The target is Homologous-pairing protein 2 homolog from Apocrita, possibly just one domain of it. The site is a mostly helical patch near its C-terminal end, and the binder is a 74-residue minibinder.

Target sequence: MTDTVYKYMKTQNRPYSINDLVSNLHNEYGKTAVQKAIDKLIAEGKIFEKVYGKQKIYCPVQDTSHDMDELMRMNRELQSHANEVESKYQELQEEIKVQEALLLSIKSSITIEEAKKQKVKLKERIEVLTNKLDGLMEASGTEDLTETKRKAEEALNEYSREYSKRKRLCTDILDCILDNYPSSKTELYEEIGIDLKIV

Starting binder: SSFPEVYAEVRRRFDAGERGPALDRAAERLFRHVGAFLLFLLNFPLAPPSDEEIAGYQAAFALLSAYYKQRRDS

Structure prediction before any mutation:
């Protein structure tokens, strides 16, 4: 019986409570008999006991000479893999940031310099509207701010559409002039005063 | 000088086959008017030009293109 319990525990090579052992041995032996076998195996140094509050856990004494080297190697490989995955995650996060910035740039039909000017203007407008909102919230609470926001969005959309149309018209005119113009595109743009950063 | 006056002067001189400094000076003034119109289009998108303004400047653009072609081909 003692050898049967030990052989099972060594084969499974994991911790057990007394109830788990009794159950996994199909209740073939009573709890008292299994406990007696456990006590004998502890005395022989074949298994060890660990106490967690009211619960006692029993585990085979580990052969660390060969299995320890293998476990340490596996642990280093798992850590190396985890580090590689984390590194790839960081690289993907950076690539996502780059692609999001590119997407924002592609969605704009205006030059980078004109976009910067609009961004500054919009930030100033947002600040003004925020201050007005704060003041209106204090003075009243009944004013319909949804309509003000909708009008602001509509005005921005109209500006953007009209600017795109005019840029296309200007570009078409300038391209046609370039066919016969005696100097370079750069010189034409400078002579008129158009921002070269459109290029 | 106003845009219509400058356009008429360049149109008259060019159609007459004139070459030389007088046409070149008039063409430069017309170029300045066309350039200013392009800057207006780009900087004031919510102030639309009239259809008459657009047609007038398109005619001036065509005249300037013909003038530059003549100078290149001579």
């Amino acid at each position: 019986m003692t050898d049967t319990v030990y052989k099972y525990m060594k084969t499974q090579n994991r911790p057990y409570s007394i109830n788990d052992l009794v159950s996994n041995l199909h209740n073939e032996y009573g709890k008292t008999a299994v406990q007696k076998a456990i006590d004998k195996l502890i005395a022989e140094g074949k298994i060890f006991e660990k106490v967690y509050g009211k619960q006692k856990i029993y585990c085979p004494v580990q052969d660390t000479s060969h299995d320890m080297d293998e476990l340490m190697r596996m642990n280093r490989e798992l850590q190396s893999h985890a580090n590689e995955v984390e590194s790839k995650y960081q690289e993907l996060q950076e690539e996502i940031k780059v692609q999001e910035a590119l997407l924002l740039s592609i969605k704009s039909s205006i030059t980078i310099e004109e976009a910067k000017k609009q961004k500054v203007k919009l930030k100033e407008r947002i600040e003004v509207l925020t201050n007005k909102l704060d003041g209106l919230m204090e003075a009243s609470g009944t004013e319909d701010l949804t309509e003000t926001k909708r009008k602001a969005e509509e005005a921005l959309n109209e500006y953007s559409r009209e600017y795109s149309k005019r840029k296309r018209l200007c570009t078409d005119i300038l391209d046609c002039i370039l066919d016969n113009y005696p100097s370079s595109k750069t010189e034409l743009y400078e002579e008129i005063g158009i921002d070269l950063k459109i290029v | 000088s106003s845009f219509p006056e400058v356009y008429a002067e360049v149109r008259r001189r060019f159609d007459a086959g004139e070459r030389g400094p007088a046409l070149d000076r008039a063409a430069e003034r017309l170029f300045r008017h066309v350039g200013a119109f392009l800057l207006f289009l780009l900087n004031f998108p919510l102030a639309p030009p009239s259809d008459e303004e657009i047609a007038g400047y398109q005619a001036a653009f065509a005249l300037l293109s013909a003038y530059y072609k003549q100078r290149r081909d001579s």

Every complex here is modelled, and every binding outcome is a prediction from those models, not a measurement. Each candidate is made from the current lead and compared with it, beginning with the starting binder.

Q: Binder residue L39, in helix 2, rests against target I192. With L39Y, is the binder predicted to become less sticky?

A: Yes, less sticky in the prediction, so L39 stays. The variant cannot be placed reliably on the target. Tyrosine may be too large or too polar for a spot beside an isoleucine.

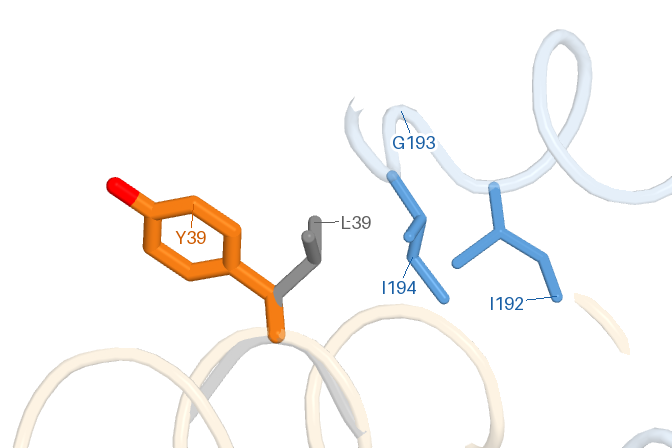
L39Y laid onto the earlier pose near target I192, G193 and I194, with the old side chain gray, the new one orange and target residues blue. Throughout, dashed lines are the polar contacts of just the one model drawn; some don't hold up in repeat predictions, and the text doesn't count them.

Q: The binder's G35, in helix 2, grazes target I192, and its loop residue P48 grazes target R166. Would G35I with P48W be expected to bind less well than the current lead?

A: Yes, it is predicted to bind far less well, and both are dropped. No dependable complex emerges. Isoleucine could crowd the helix's approach, or tryptophan could disturb the loop, but the pair leaves us unable to assign blame.

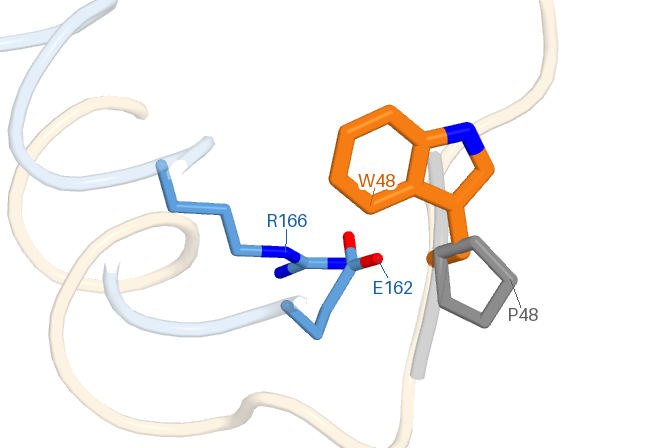
P48W on the earlier pose, with target E162 and R166.

Q: In binder helix 3, S65 hydrogen-bonds to target N180 through both backbone and side chain. Is S65L predicted to be affinity-enhancing, affinity-reducing or neutral?

A: Strongly affinity-reducing, by prediction, so serine stays. The variant's placement is uncertain. Leucine has no hydroxyl, so it probably forfeits a hydrogen bond while forcing bulk into a close polar contact.

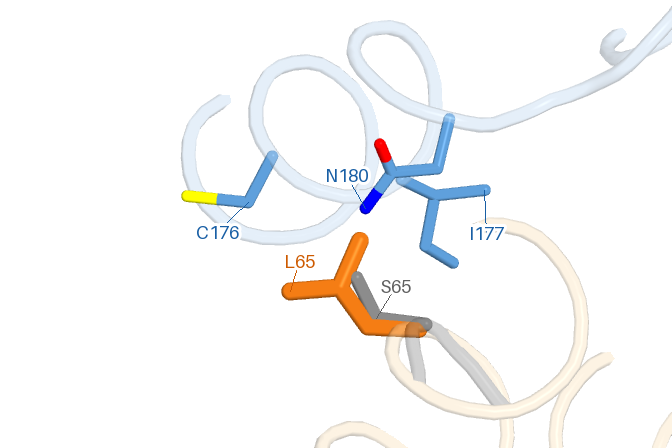
S65L on the earlier pose, with target C176, I177 and N180.

Q: R32, in binder helix 2, forms a salt bridge with target E191. What does R32D do to computed affinity?

A: It leaves it about unchanged, and the current lead stands. D32 now lies against target K54 and Q55, with a backbone hydrogen bond to Q55. Binder E28 gains a salt bridge to target K54, and binder F44 meets target P15. These contacts may offset the lost pairing.

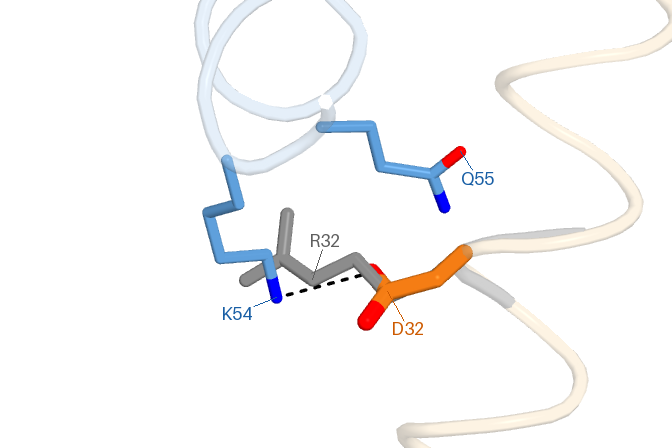
R32D, with the old binder laid onto the new pose, beside target K54 and Q55.

Q: Binder F40, in helix 2, only brushes target R166. Would F40Y make a better binder in the model?

A: Probably not; it looks unchanged and is not kept. Tyrosine brushes R166 just as lightly, so its added hydroxyl seems to find nothing useful to do.

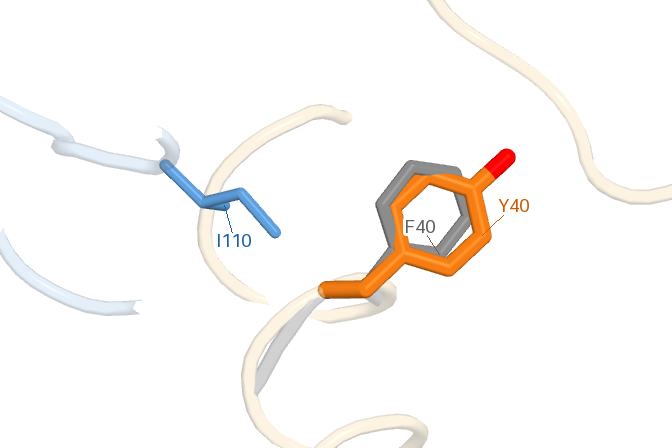
F40Y in the new pose, with target I110.

Q: The binder's loop residue L46 leans on target E158 and Y159. Does L46H improve predicted binding?

A: No, it is roughly neutral, and leucine remains. Histidine settles against target T64 instead, perhaps trading one modest contact for another.

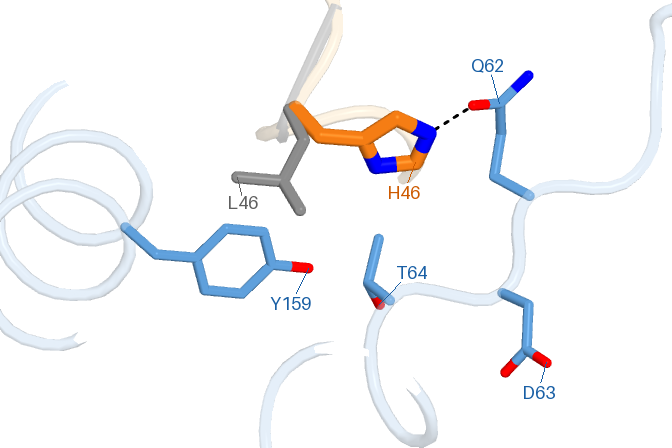
L46H in the new pose, with target Q62, D63, T64 and Y159.

Q: Return to binder R32 and its salt bridge with target E191. With R32F, does the modelled binder become less sticky?

A: Yes, it is predicted to be less sticky, so arginine stays. No trustworthy pose is found. Since aspartate is tolerated, losing the bridge is unlikely to be the whole explanation; this position may simply prefer a polar side chain to an oily ring.

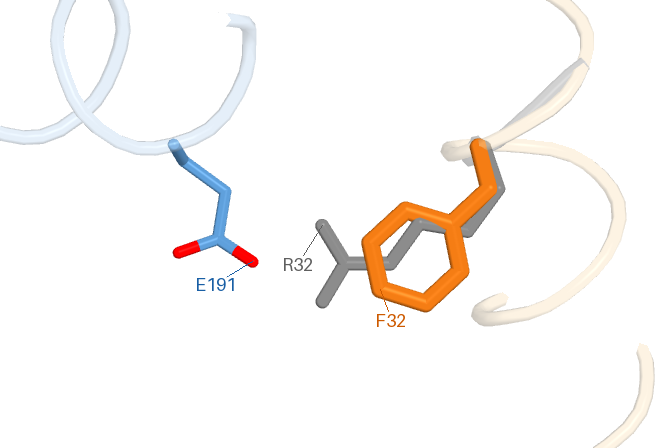
R32F on the earlier pose, with target E191.

Q: Consider binder F40 again, with its glancing contact to target R166. Would F40W be expected to bind less well than the current lead?

A: No, it is predicted to bind better, and it becomes the current lead. W40 lies against target P15. The larger indole ring plausibly reaches a surface that phenylalanine and tyrosine do not.

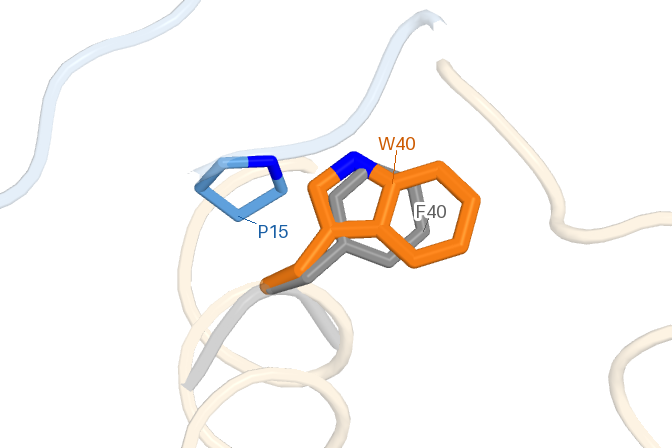
F40W in the new pose, with target P15.

Q: The binder's loop residue P48 skims target R166, while K69, in helix 3, rests on target N180. How would you classify the predicted effect of P48T with K69M: enhancing, reducing or neutral?

A: Sharply affinity-reducing in the model, so neither is kept. T48 still skims R166 and M69 still rests on N180, so the contacts do not explain the drop. Lost loop stiffness is one possibility, but neither mutation is tested alone.

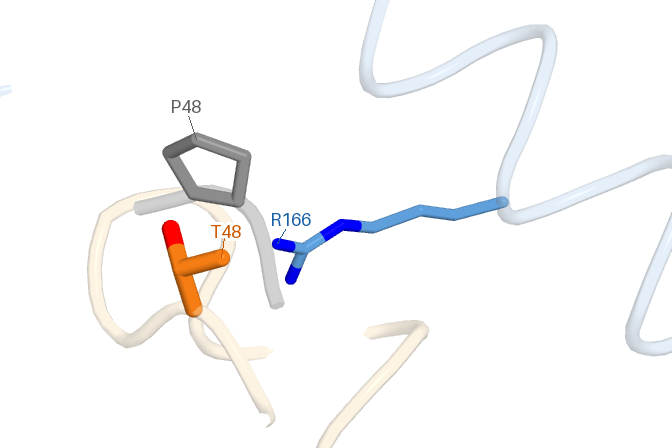
P48T beside target R166.

Q: In the current lead, helix 2 residue F31 nestles among target Y181, L188, E191 and I192. What does F31L do to predicted affinity?

A: It lowers it, and phenylalanine stays. Leucine keeps L188, E191 and I192 but loses Y181, and binder L42 loses target I194. The aromatic ring probably fills this largely hydrophobic patch more completely.

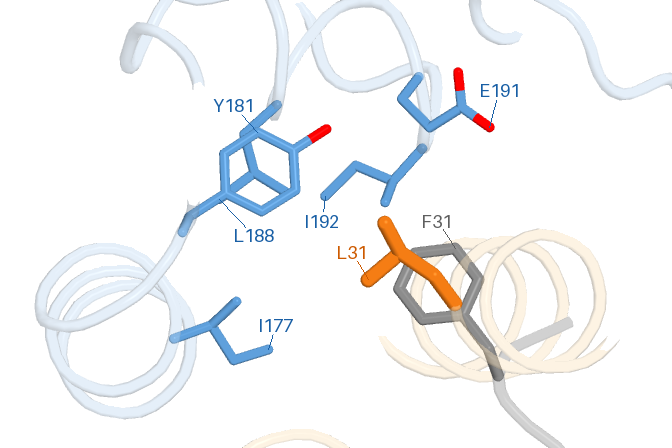
F31L among target I177, Y181, L188, E191 and I192.

Q: Binder loop residue L46 has no consistent target contact in the current lead. Would L46N be expected to make the binder better?

A: Probably not; it looks worse and is set aside. Asparagine finds no lasting partner either, so the contacts offer no explanation.

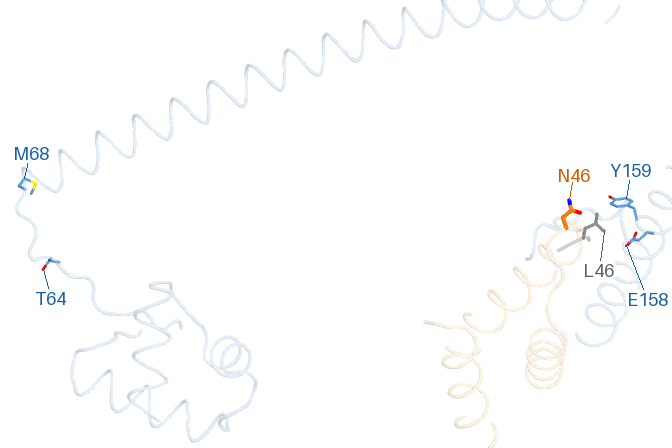
L46N with target T64, M68, E158 and Y159.

Q: Starting from that same unengaged binder leucine, does L46Q improve computed binding?

A: No, it makes predicted binding worse, and L46 stays. Glutamine grazes target D67 and Y159, while binder L39 and F44 pick up target Q55 and I57, respectively. Added contacts need not mean a better design. Both amides fare poorly here, although histidine's neutral result in the starting binder argues against a simple ban on polarity.

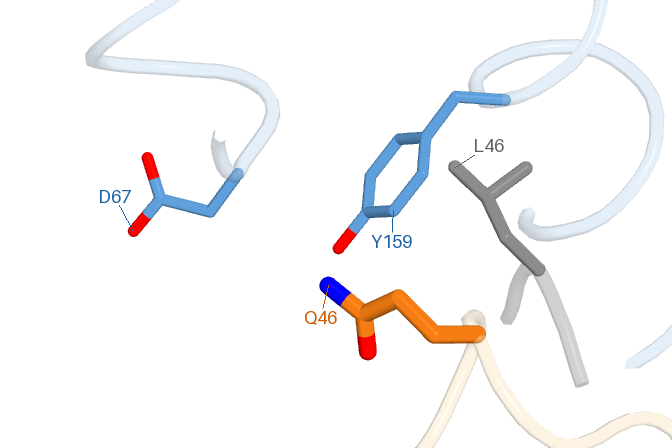
L46Q in the new pose, with target D67 and Y159.

Q: Binder loop residue F44 touches target F48 and makes a backbone hydrogen bond to target R166. With F44E, is the binder predicted to become less sticky?

A: No, it is predicted to become stickier, and F44E joins F40W in the current lead. E44 keeps the backbone bond and the pose shifts. Binder Y57 gains target I173, while binder L39 and W40 lose target Y52 and P15, respectively. A negative charge may suit the neighbourhood of R166, though no salt bridge appears and the shift itself may matter.

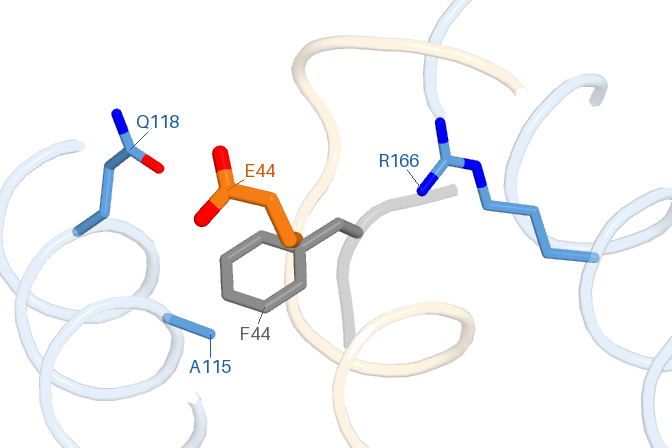
F44E in the new pose, with target A115, Q118 and R166.

Q: The binder's loop residue P49 just reaches target L169, and F61, in helix 3, covers target I173, L174, C176 and I177. Is P49V with F61A predicted to enhance affinity, reduce it or be neutral?

A: It is affinity-enhancing in the model, and both mutations enter the current lead. The pose moves again, with V49 grazing R166 and A61 resting on C176 and I177. Binder P45 gains target Y163 and a backbone hydrogen bond to R166, and binder L46 meets target Y159. Binder F31, F37 and L39 lose target I177, I173 and G193, respectively. The loop may now sit better, but neither mutation can take the credit alone.

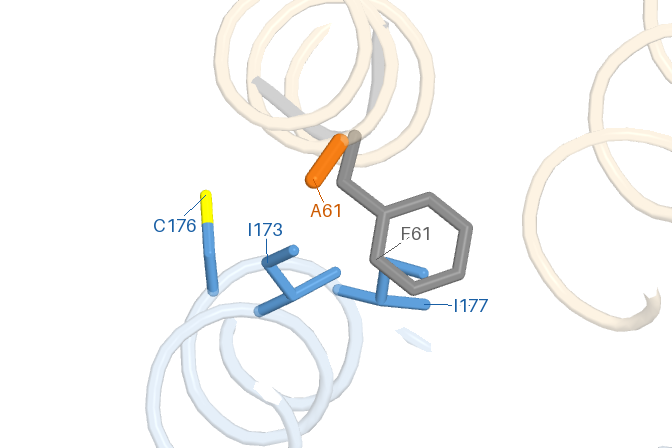
F61A in the new pose, with target I173, C176 and I177.

Q: Binder G35 lightly touches target I192, and binder A61 sits on target C176 and I177. What does G35M with A61Y do to expected affinity?

A: It lowers it greatly, and both are discarded. The model gives no reliable arrangement. Each mutation enlarges a small residue facing the target, so crowding is a reasonable guess, at either position or both.

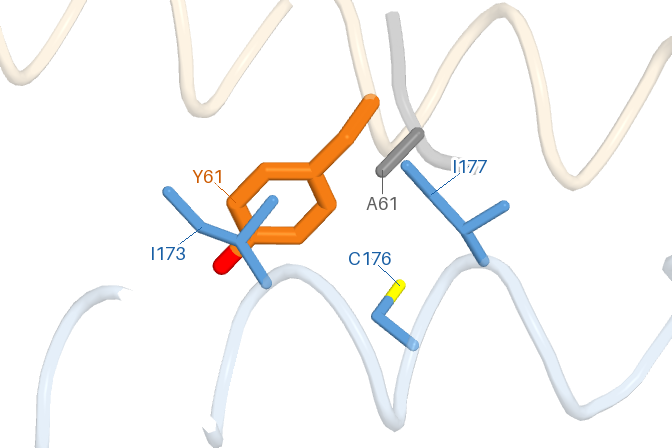
A61Y with target I173, C176 and I177.

Q: L38, in binder helix 2, lies against target C170, I173, L174 and I194. Would L38N make the modelled binder better?

A: Probably not; it looks unchanged, so leucine remains. Asparagine holds on to C170 and L174. Binder F37 and A61 gain target I173, and binder Y68 gains target I177, which may compensate for putting a polar group on an oily surface.

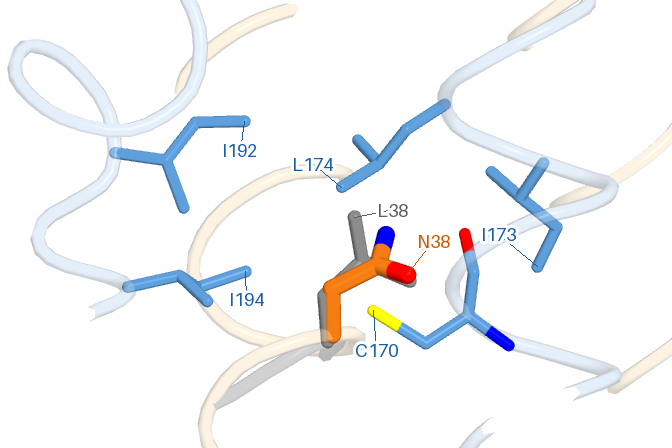
L38N among target C170, I173, L174, I192 and I194.

Q: The binder's loop residue A47 hydrogen-bonds to target R166 through its backbone. Does A47M improve predicted binding?

A: No, it is roughly neutral and is not adopted. Methionine keeps the same bond, presumably because a main-chain contact asks little of the side chain.

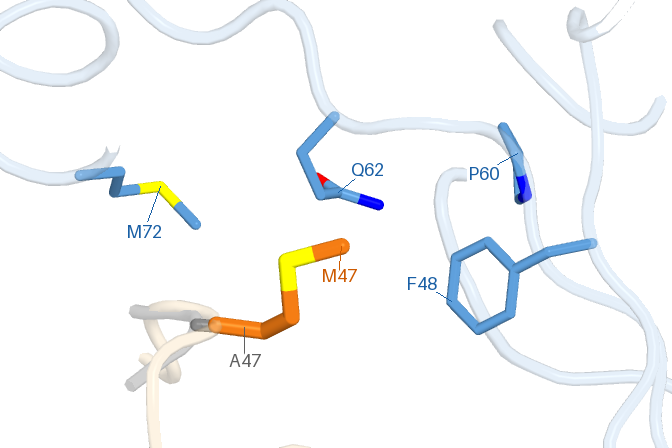
A47M in the new pose, with target F48, P60, Q62 and M72.

Q: A36, in binder helix 2, has no regular partner on the target. With A36D, is the binder expected to become less sticky?

A: No, about equally sticky by prediction, and the current lead stands. Aspartate has no regular partner either. A close approach between the like charges of binder E28 and target E191 disappears, without evident benefit. Position 36 probably contributes little to the interface.

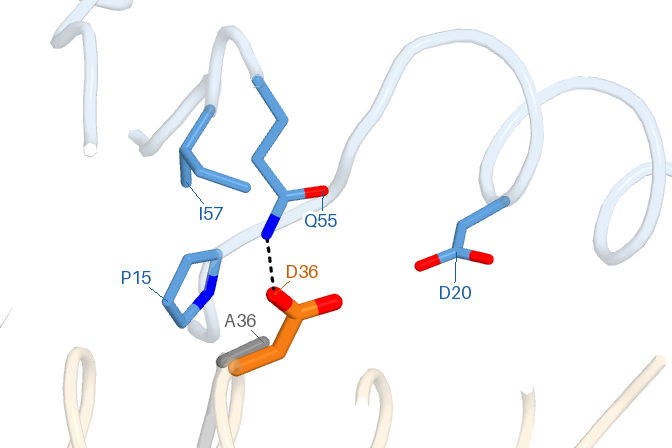
A36D with target P15, D20, Q55 and I57.

The best design overall carries F40W, F44E, P49V and F61A. It ranks far above the starting binder, and its interface is predicted with confidence.

Final binder: SSFPEVYAEVRRRFDAGERGPALDRAAERLFRHVGAFLLWLLNEPLAPVSDEEIAGYQAAAALLSAYYKQRRDS

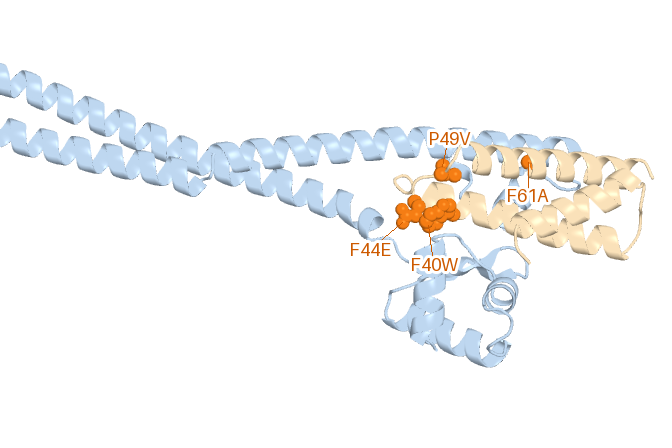
The whole final complex, with the target pale blue, the binder pale orange and the side chains that differ from the start as orange spheres.

So what does this target want? The predictions favor a hydrophobic face on binder helix 2, with aromatic F31 against target L188 and I192, leucine at 39 on I192, and L38, L41 and L42 along target L169, C170, I173, L174 and I194. Position 38 tolerates asparagine, and position 32 does better polar than aromatic. Tryptophan is favored at 40, though its P15 contact does not survive into the final model.

Polar anchors flank that face. The binder's backbone at 41, 44, 45 and 47 hydrogen-bonds to target R166, with glutamate preferred to phenylalanine at 44 and leucine to the amides at 46. On binder helix 3, S65 and R72 hydrogen-bond to target N180, while Y68 and K69 lie against it. Alanine at 61 is favored together with valine at 49.

The predictions advise against leucine at binder positions 65 or 31, tyrosine at 39 and phenylalanine at 32. They also suggest caution about enlarging G35 or replacing P48, and about K69M and A61Y, although those warnings rest entirely on paired mutations.